The target is the NYN domain-containing protein from Mesorhizobium, and the sequence shown may be one domain of it. The binder is a nanobody, a single antibody domain that reaches its target mainly through three loops, CDR1 to CDR3. Structures and binding effects here are all computed estimates, and only experiments could confirm them.

Target sequence: MSRIVMYDQIGARKPVQSFVLDWKDGVPCTLRQIITERVLLEHDRLHASRNDAAIETLLYAPNTGPLKKTNPDQAVAAAIEAFSRNAFMVVVGGKQMMALDDVAVISARTDVVFIKLLRLKGG

Starting nanobody: EVQLVESGGGLVQPGGSLRLSCAASGRTSDILAMGWFRQAPGQEREFVALIQWSSGKTDYSDSAKGRFTISRDNAKNTVYLQMNSLKPEDTGVYFCAALVRGYPPEYYWGQGTQVTVSS

Residues are numbered sequentially along each chain, so binder positions may differ from standard antibody schemes.

In the starting model, the nanobody sits against target loops around Val27 to Thr30 and Asp101 to Val105. CDR3 does much of the work: Leu99 lies on target Cys29 and Val103, Arg101 forms a salt bridge with target Asp101, and Tyr107 rests on target Val27 and Pro28 while hydrogen-bonding to Gln33 and the Pro28 backbone. From CDR2, Leu50 covers target Pro28 and Val105, and Gln52 hydrogen-bonds to the Val103 backbone. CDR1 adds Leu32 against target Asp101 and Ala33 against Val103. Framework Phe37 and Phe47 contribute further nonpolar contact.

Each variant below is compared with the incumbent, the best design so far. Try guessing each result before reading the prediction.

## Variant 1: positions 59, 99, 105 and 107

What happens when p.Asp59Pro in CDR2 joins p.Leu99Arg, p.Pro105Ala and p.Tyr107Ile in CDR3?

Prediction: binding is weaker, and the starting design remains the incumbent. The model cannot settle on a reliable placement, so no new contacts can be read. At stake are the contacts of Asp59 with target Val105, Leu99 with Cys29 and Val103, Pro105 with Gln33, and Tyr107 with Val27, Pro28 and Gln33. One inference is that charged Arg99 suits a nonpolar spot poorly, though the four changes cannot be separated.

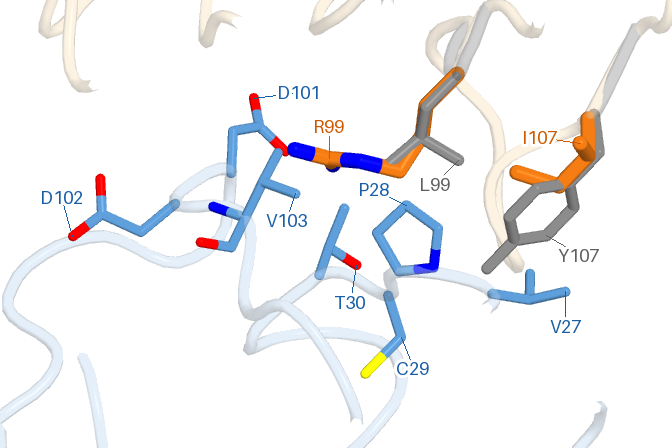
p.Leu99Arg and p.Tyr107Ile near target Val27, Pro28, Cys29 and Val103, with old side chains gray, new ones orange and target residues blue. In every panel, a dashed line is a polar contact in that particular model; the text counts only contacts that most of the models share.

## Variant 2: positions 32, 101, 103 and 107

Can the interface accommodate p.Leu32Ile in CDR1 together with p.Arg101Trp, p.Tyr103His and p.Tyr107Leu in CDR3?

Prediction: this variant is expected to be a weaker binder, so the incumbent stays. Its placement is too uncertain to show replacement contacts. In the incumbent, Leu32 touches target Asp101, Arg101 pairs with that same acid, Tyr103 lies on target Arg32, and Tyr107 contacts Val27, Pro28 and Gln33. Trp101 has no positive charge to offer Asp101, which may contribute to the loss.

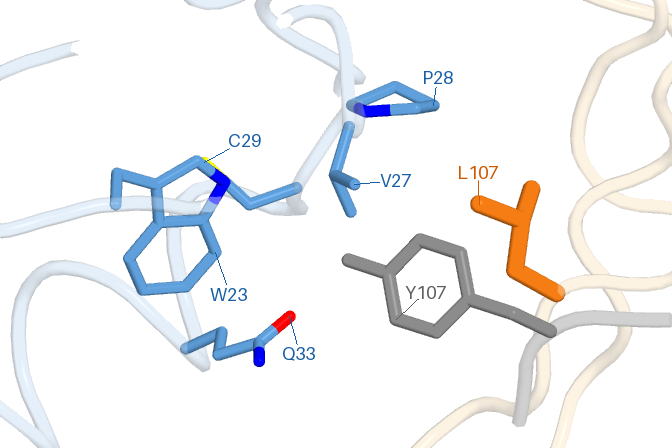
p.Tyr107Leu beside target Trp23, Val27, Pro28, Cys29 and Gln33.

## Variant 3: positions 32, 52, 103 and 105

Suppose p.Leu32Asp in CDR1, p.Gln52Thr in CDR2, and p.Tyr103Arg and p.Pro105Gly in CDR3 arrive together. Is the result an improvement?

Prediction: the calculation disfavors the set, and the incumbent is unchanged. Again, no dependable arrangement emerges. The original Leu32 rests on target Asp101, Gln52 holds the Val103 backbone, Tyr103 covers Arg32 and Pro105 touches Gln33. A plausible reason is that Asp32 brings a second negative charge close to target Asp101, but the other substitutions may matter too.

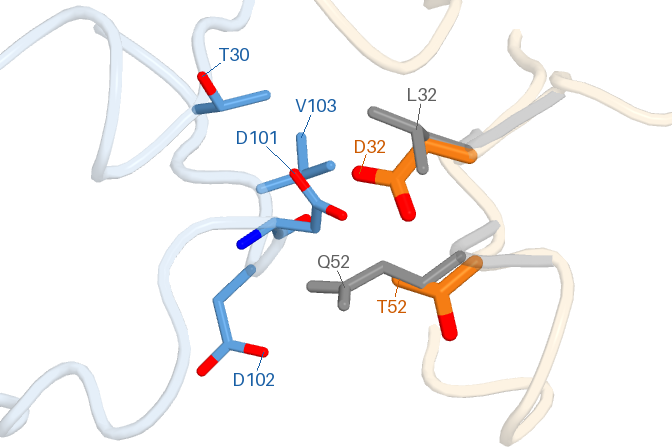
p.Leu32Asp and p.Gln52Thr modelled onto the incumbent's pose, near target Thr30, Asp101, Asp102 and Val103.

## Variant 4: positions 33, 99, 103 and 105

How does the design respond to p.Ala33Leu in CDR1 with p.Leu99Thr, p.Tyr103Arg and p.Pro105Arg in CDR3?

Prediction: the combination is computed to be unfavorable, leaving the incumbent in place. The modelled position is not trustworthy enough to compare contact by contact. Before the change, Ala33 and Leu99 both meet target Val103, with Leu99 also on Cys29, while Tyr103 and Pro105 lie on target Arg32 and Gln33. Thr99 is more polar than leucine, which may weaken the nonpolar contact; the larger Leu33 and the two arginines remain equally open suspects.

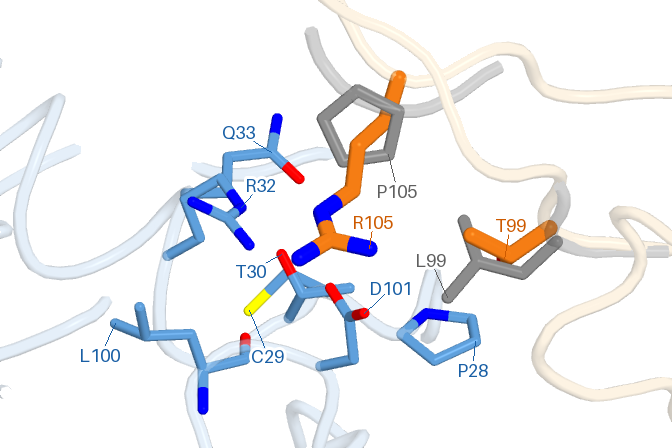
p.Leu99Thr and p.Pro105Arg modelled onto the incumbent's pose, near target Pro28, Cys29, Arg32, Gln33 and Asp101.

## Variant 5: positions 52, 101, 103 and 107

Would p.Gln52Gly in CDR2, with p.Arg101Tyr, p.Tyr103Phe and p.Tyr107Phe in CDR3, serve as well?

Prediction: binding is weaker, and nothing carries forward. No confident placement is found. The incumbent's Gln52 side chain hydrogen-bonds to the target Val103 backbone, Arg101 pairs with Asp101, Tyr103 touches Arg32, and Tyr107 combines nonpolar contact with hydrogen bonds. The set keeps two aromatic rings but gives up polar and charged groups, a likely though unproven source of the loss.

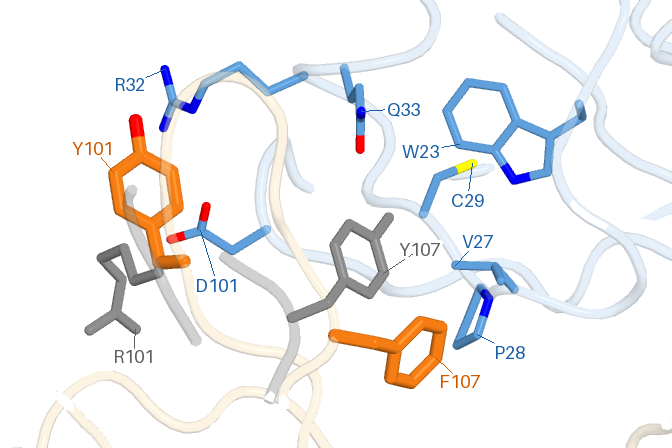
p.Arg101Tyr and p.Tyr107Phe modelled onto the incumbent's pose, near target Val27, Pro28, Gln33 and Asp101.

## Variant 6: position 59 alone

What does a single CDR2 substitution, p.Asp59Gln, do to the starting design?

Prediction: the variant is expected to be a weaker binder, and the incumbent holds. Asp59 begins in contact with target Val105, but the position of Gln59 cannot be read reliably. The swap removes a negative charge and adds length, yet the contacts do not explain why that should hurt here.

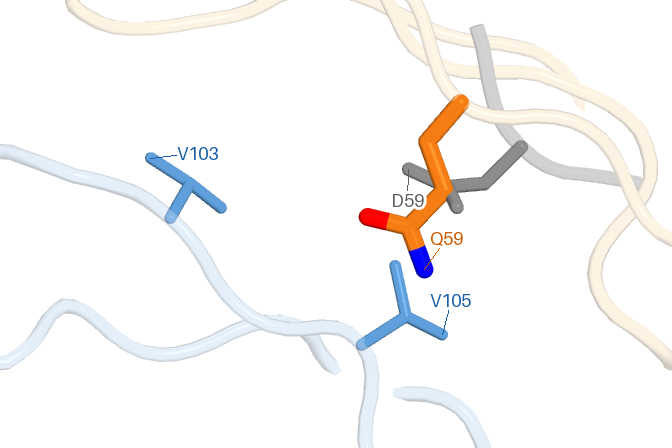
p.Asp59Gln near target Val103 and Val105.

## Variant 7: position 99 alone

Leucine and isoleucine are equally large and equally nonpolar. Does p.Leu99Ile in CDR3 make any difference?

Prediction: binding is stronger, so Ile99 carries forward into a new incumbent. Leu99 lies on target Cys29 and Val103; Ile99 keeps Val103 and exchanges Cys29 for Pro28. Leu50 also gains contact with Val103, while Tyr107 loses its hydrogen bond to Gln33. Because size and polarity match, the benefit presumably comes from the different branching and fit.

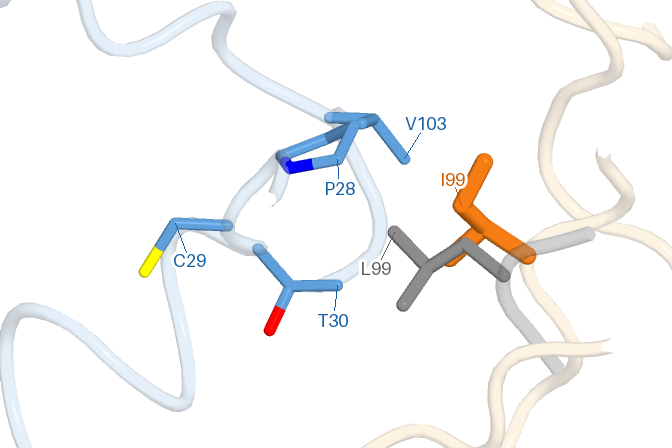
p.Leu99Ile near target Pro28, Cys29, Thr30 and Val103.

## Variant 8: positions 50, 52, 103 and 105

With Ile99 in place, can p.Leu50Lys and p.Gln52Asp in CDR2 combine with p.Tyr103Glu and p.Pro105Ile in CDR3?

Prediction: the group is strongly disfavored by the calculation, and the incumbent stays. Its placement is unreliable. Leu50 had been lying on target Val103 and Val105, Gln52 hydrogen-bonding to the Val103 backbone, Tyr103 touching Arg32, and Pro105 meeting Thr30 and Gln33. A charged Lys50 is probably a poor match for the two valines, although its share of the large loss is unknown.

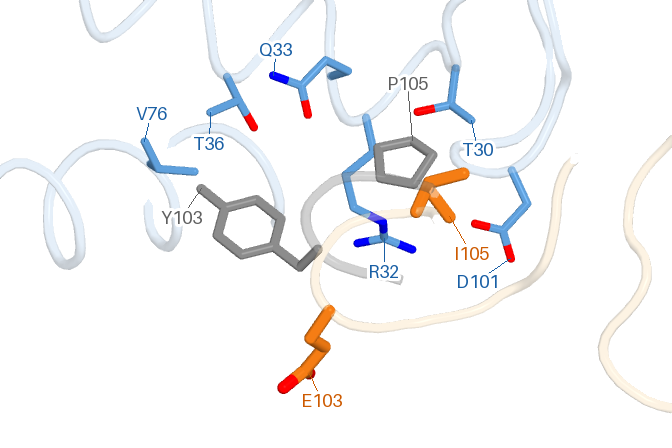
p.Tyr103Glu and p.Pro105Ile modelled onto the incumbent's pose, near target Thr30, Arg32, Gln33 and Thr36.

## Variant 9: position 52 alone

Does shortening a side chain while keeping its amide, as p.Gln52Asn does in CDR2, change the outcome?

Prediction: binding is essentially unchanged, and the incumbent keeps Gln52. Asn52 preserves both the hydrogen bond to the target Val103 backbone and the contact with Val103 itself. Leu50 additionally reaches Pro28. The retained amide offers a simple likely reason for the even result.

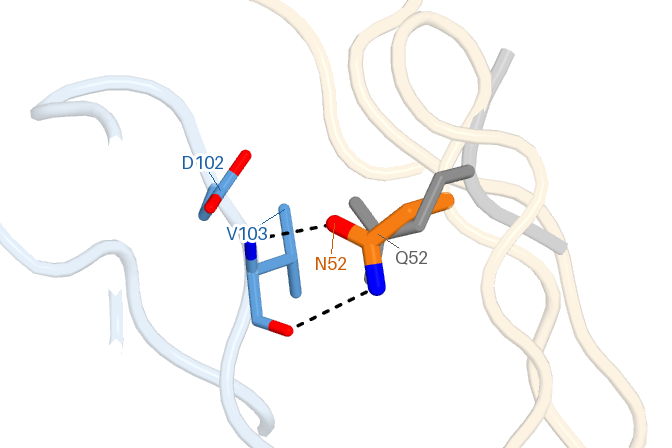
p.Gln52Asn near target Asp102 and Val103.

## Variant 10: positions 32, 50, 59 and 101

What follows from p.Leu32Phe in CDR1, p.Leu50Pro and p.Asp59Glu in CDR2, and p.Arg101Gly in CDR3?

Prediction: the variant is computed to be unfavorable, and none of it is kept. The nanobody settles differently on the target. Phe32 moves from Asp101 to Val91 and Gln96, Pro50 leaves Val103 and Val105 for Leu117, and Glu59 lacks the salt bridge that Asp59 makes with target Lys95 in the incumbent. Gly101 only grazes Gly94. Losing the charged Arg101 side chain, and with it the pairing to Asp101, may help explain the shift.

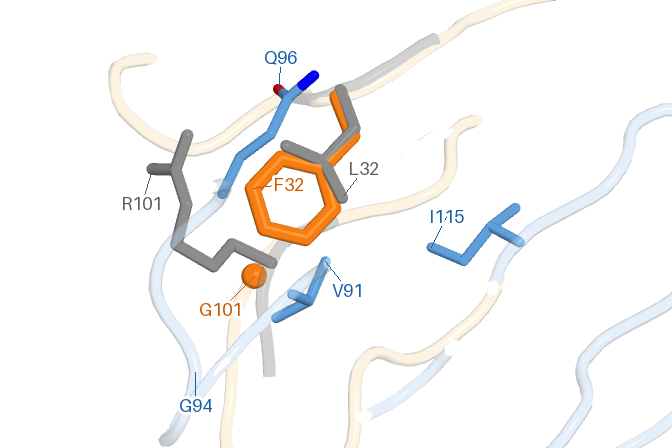
p.Leu32Phe and p.Arg101Gly in the new pose, near target Val91, Gly94, Gln96 and Ile115.

## Variant 11: position 59 alone, with Ile99 present

Does p.Asp59Gln behave the same way on the current incumbent as it does on the starting design?

Prediction: this time binding is about level, and the incumbent retains Asp59. The salt bridge from Asp59 to target Lys95 disappears, while Gln59 rests on Val105. A reasonable inference is that this salt bridge adds little net benefit in the model. The contrast with the earlier test shows that a substitution's value can depend on its background.

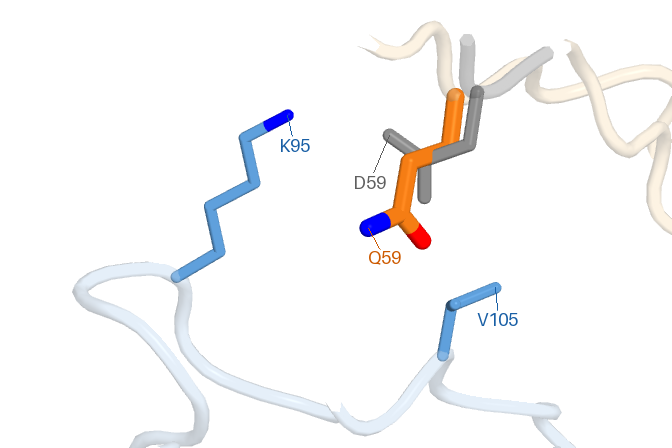
p.Asp59Gln near target Lys95 and Val105.

## Variant 12: positions 52, 99, 102 and 103

Can p.Gln52Val in CDR2 work alongside p.Ile99Leu, p.Gly102Arg and p.Tyr103Arg in CDR3?

Prediction: binding is far weaker, so the incumbent remains. The model gives no reliable new contacts. Previously Gln52 hydrogen-bonds to the target Val103 backbone, Ile99 touches Pro28 and Val103, and Tyr103 covers Arg32; Gly102 has no lasting target contact. Val52 cannot make a side-chain hydrogen bond, a probable handicap, but this set also reverses the favorable change at 99 and adds two positive charges.

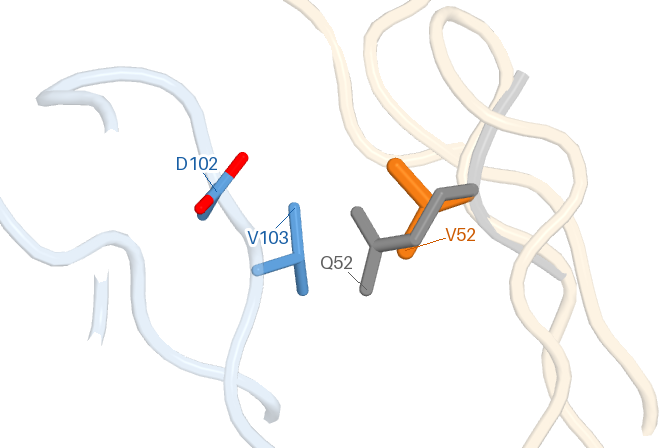
p.Gln52Val modelled onto the incumbent's pose, near target Asp102 and Val103.

## Variant 13: positions 52, 57, 59 and 105

What if p.Gln52Asn, p.Lys57Ser and p.Asp59Gln in CDR2 are combined with p.Pro105Gln in CDR3?

Prediction: the combination is favored by the calculation, and all four substitutions carry forward. Asn52 keeps its hydrogen bond to the target Val103 backbone and adds contact with Asp102. Gln59 trades the Lys95 salt bridge for hydrogen bonds to the backbones of Val103 and Val105. Gln105 stays on Thr30 and Gln33 and gains a hydrogen bond to Thr30, something proline's side chain cannot make. Ser57 comes only marginally close to Lys95 and Asp102, while the existing Ser55 now hydrogen-bonds to Asp102. Positions 52 and 59 were each neutral alone in this background, so the gain may depend on the others or on the combination.

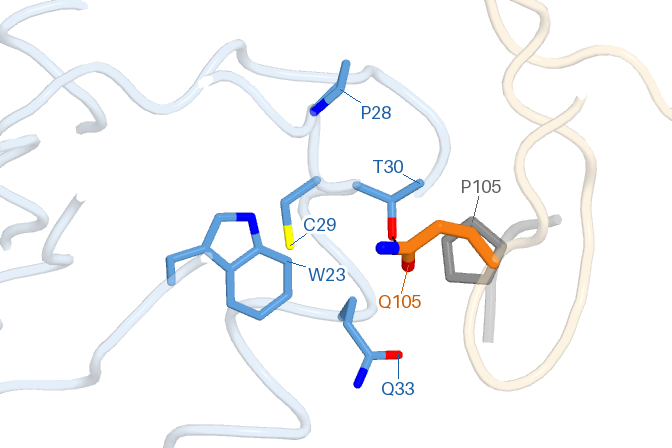
p.Pro105Gln near target Trp23, Pro28, Cys29, Thr30 and Gln33.

## Variant 14: positions 32, 101, 103 and 104

How do p.Leu32Asp in CDR1 and p.Arg101Ala, p.Tyr103Asp and p.Pro104Thr in CDR3 fare together?

Prediction: the variant is expected to be a much weaker binder, and the incumbent is unchanged. No firm placement results. Leu32 and Arg101 both engage target Asp101 beforehand, Tyr103 lies on Thr36, and Pro104 makes only a marginal approach to Gln33. Adding a negative charge at 32 while removing the positive one at 101 plausibly creates a poor electrostatic match with Asp101.

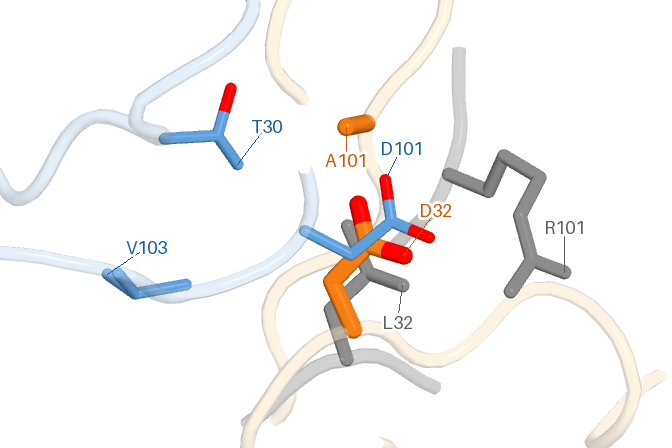
p.Leu32Asp and p.Arg101Ala near target Thr30, Asp101 and Val103.

## Variant 15: position 106 alone

Glu106 in CDR3 has no lasting contact with the target. Is p.Glu106Met therefore harmless?

Prediction: binding is weaker, and Glu106 stays. Methionine replaces a negative charge with a nonpolar chain, yet it too makes no lasting target contact. The contacts offer no explanation, a reminder that lack of contact does not guarantee freedom to change.

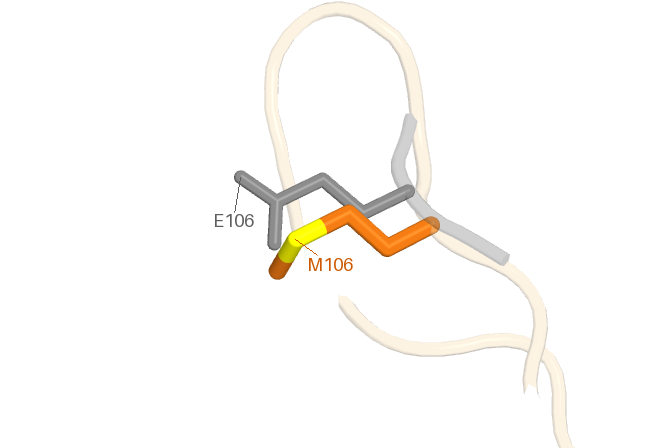
p.Glu106Met, with no target residue close enough to be drawn.

## Variant 16: positions 52, 55, 103 and 107

Does the interface tolerate p.Asn52Gly and p.Ser55Arg in CDR2 with p.Tyr103Ile and p.Tyr107Phe in CDR3?

Prediction: the set is computed to be highly unfavorable, and the incumbent persists. Its pose is uncertain. Asn52 had contacted Asp102 and Val103 and hydrogen-bonded to the Val103 backbone; Ser55 had hydrogen-bonded to Asp102. Tyr103 had lain on Thr36, and Tyr107 on Val27 and Pro28 with a hydrogen bond to the Pro28 backbone. Gly52 has no side chain to replace the amide, one likely contributor among several.

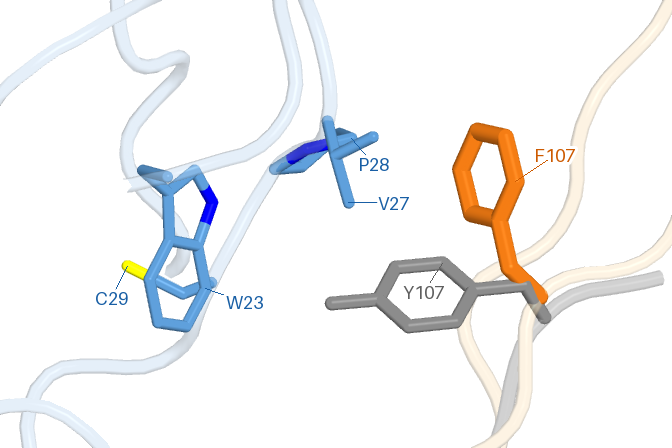
p.Tyr107Phe near target Trp23, Val27, Pro28 and Cys29.

## Variant 17: positions 100, 104, 105 and 106

Four nearby CDR3 positions change at once: p.Val100Leu, p.Pro104Ala, p.Gln105Leu and p.Glu106Lys. What is the net effect?

Prediction: binding is stronger, and the whole group enters the incumbent. Leu105 gives up Gln105's contacts with target Thr30 and Gln33, including the hydrogen bond to Thr30, and lies on Pro28 and Cys29 instead. This nonpolar match may help. Leu100 and Ala104 have no lasting contact, and Lys106 only skims Pro28. Elsewhere, Leu32 gains Val103, Ser57 hydrogen-bonds to Asp102, and the Thr58 backbone hydrogen-bonds to Lys95. In exchange, Phe37 and Leu50 lose Pro28, and Asn52 loses its contact with the Val103 side chain. The substitutions cannot be credited separately.

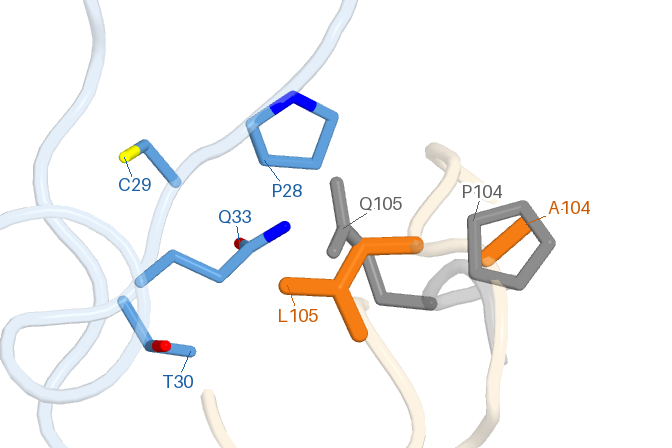
p.Pro104Ala and p.Gln105Leu in the new pose, near target Pro28, Cys29, Thr30 and Gln33.

## Variant 18: position 107 alone

What does p.Tyr107Asp reveal about this CDR3 position?

Prediction: binding is far weaker, and Tyr107 remains. The tyrosine lies on target Gly26 and Pro28, whereas Asp107 makes no lasting contact. New contacts from Leu50 to Val103 and Leu105 to Thr30, plus a hydrogen bond from Thr58 to Lys95, evidently do not compensate in the model. A small, charged side chain is a likely poor substitute for a broad aromatic one here.

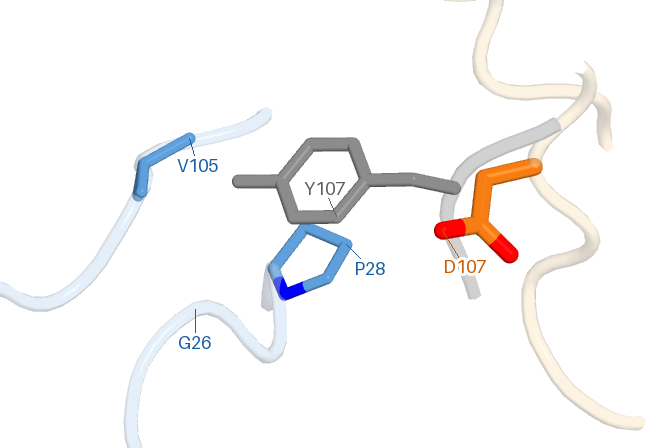
p.Tyr107Asp near target Gly26, Pro28 and Val105.

## The overall best design

The incumbent after Variant 17 is the overall best. Its predicted binding is far stronger than that of the starting design, though its modelled interface earns only moderate confidence. Relative to the start, it carries p.Gln52Asn, p.Lys57Ser, p.Asp59Gln, p.Leu99Ile, p.Val100Leu, p.Pro104Ala, p.Pro105Leu and p.Glu106Lys.

Best design: EVQLVESGGGLVQPGGSLRLSCAASGRTSDILAMGWFRQAPGQEREFVALINWSSGSTQYSDSAKGRFTISRDNAKNTVYLQMNSLKPEDTGVYFCAAILRGYALKYYWGQGTQVTVSS

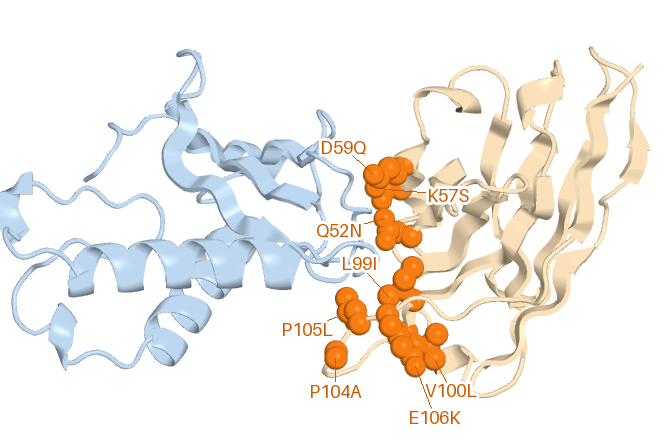
The whole final complex, with the target pale blue, the binder pale orange and the side chains that differ from the start shown as orange spheres.

## What this target wants from a binder

The predictions favor a nonpolar center with polar partners around it. Ile99 against target Pro28 and Val103 has the clearest support, since it beats leucine in a single-substitution test. Tyr107 should stay aromatic and keep its hydroxyl as the cautious choice: aspartate alone is strongly disfavored, while isoleucine, leucine and phenylalanine appear only in losing groups. Leu32, Ala33 and Leu50 supply further nonpolar contact, and no group that replaces any of them wins.

Around target Asp101 and Asp102, the predictions favor positive or neutral polar groups. Arg101 keeps its salt bridge in the best design, and every group that removes it loses. Position 52 suits a side-chain amide that can reach the Val103 backbone; glutamine and asparagine perform alike when compared directly. Ser55 and Ser57 can hydrogen-bond to Asp102. Gln59 reaches the Val105 backbone in the best design, but its benefit depends on the background.

Position 105 accepts glutamine or leucine within winning groups, while alanine, glycine, arginine and isoleucine occur only in losing ones. Tyr103 is best left alone for now, although none of its replacements is tested separately. At 106, methionine alone is disfavored, whereas lysine belongs to a winning group.

What to avoid, then, is added negative charge beside Asp101, charge against the Pro28 and valine surfaces, and loss of the amide at 52. Many of these warnings come from substitutions made together, so they are best treated as leads for single-substitution tests.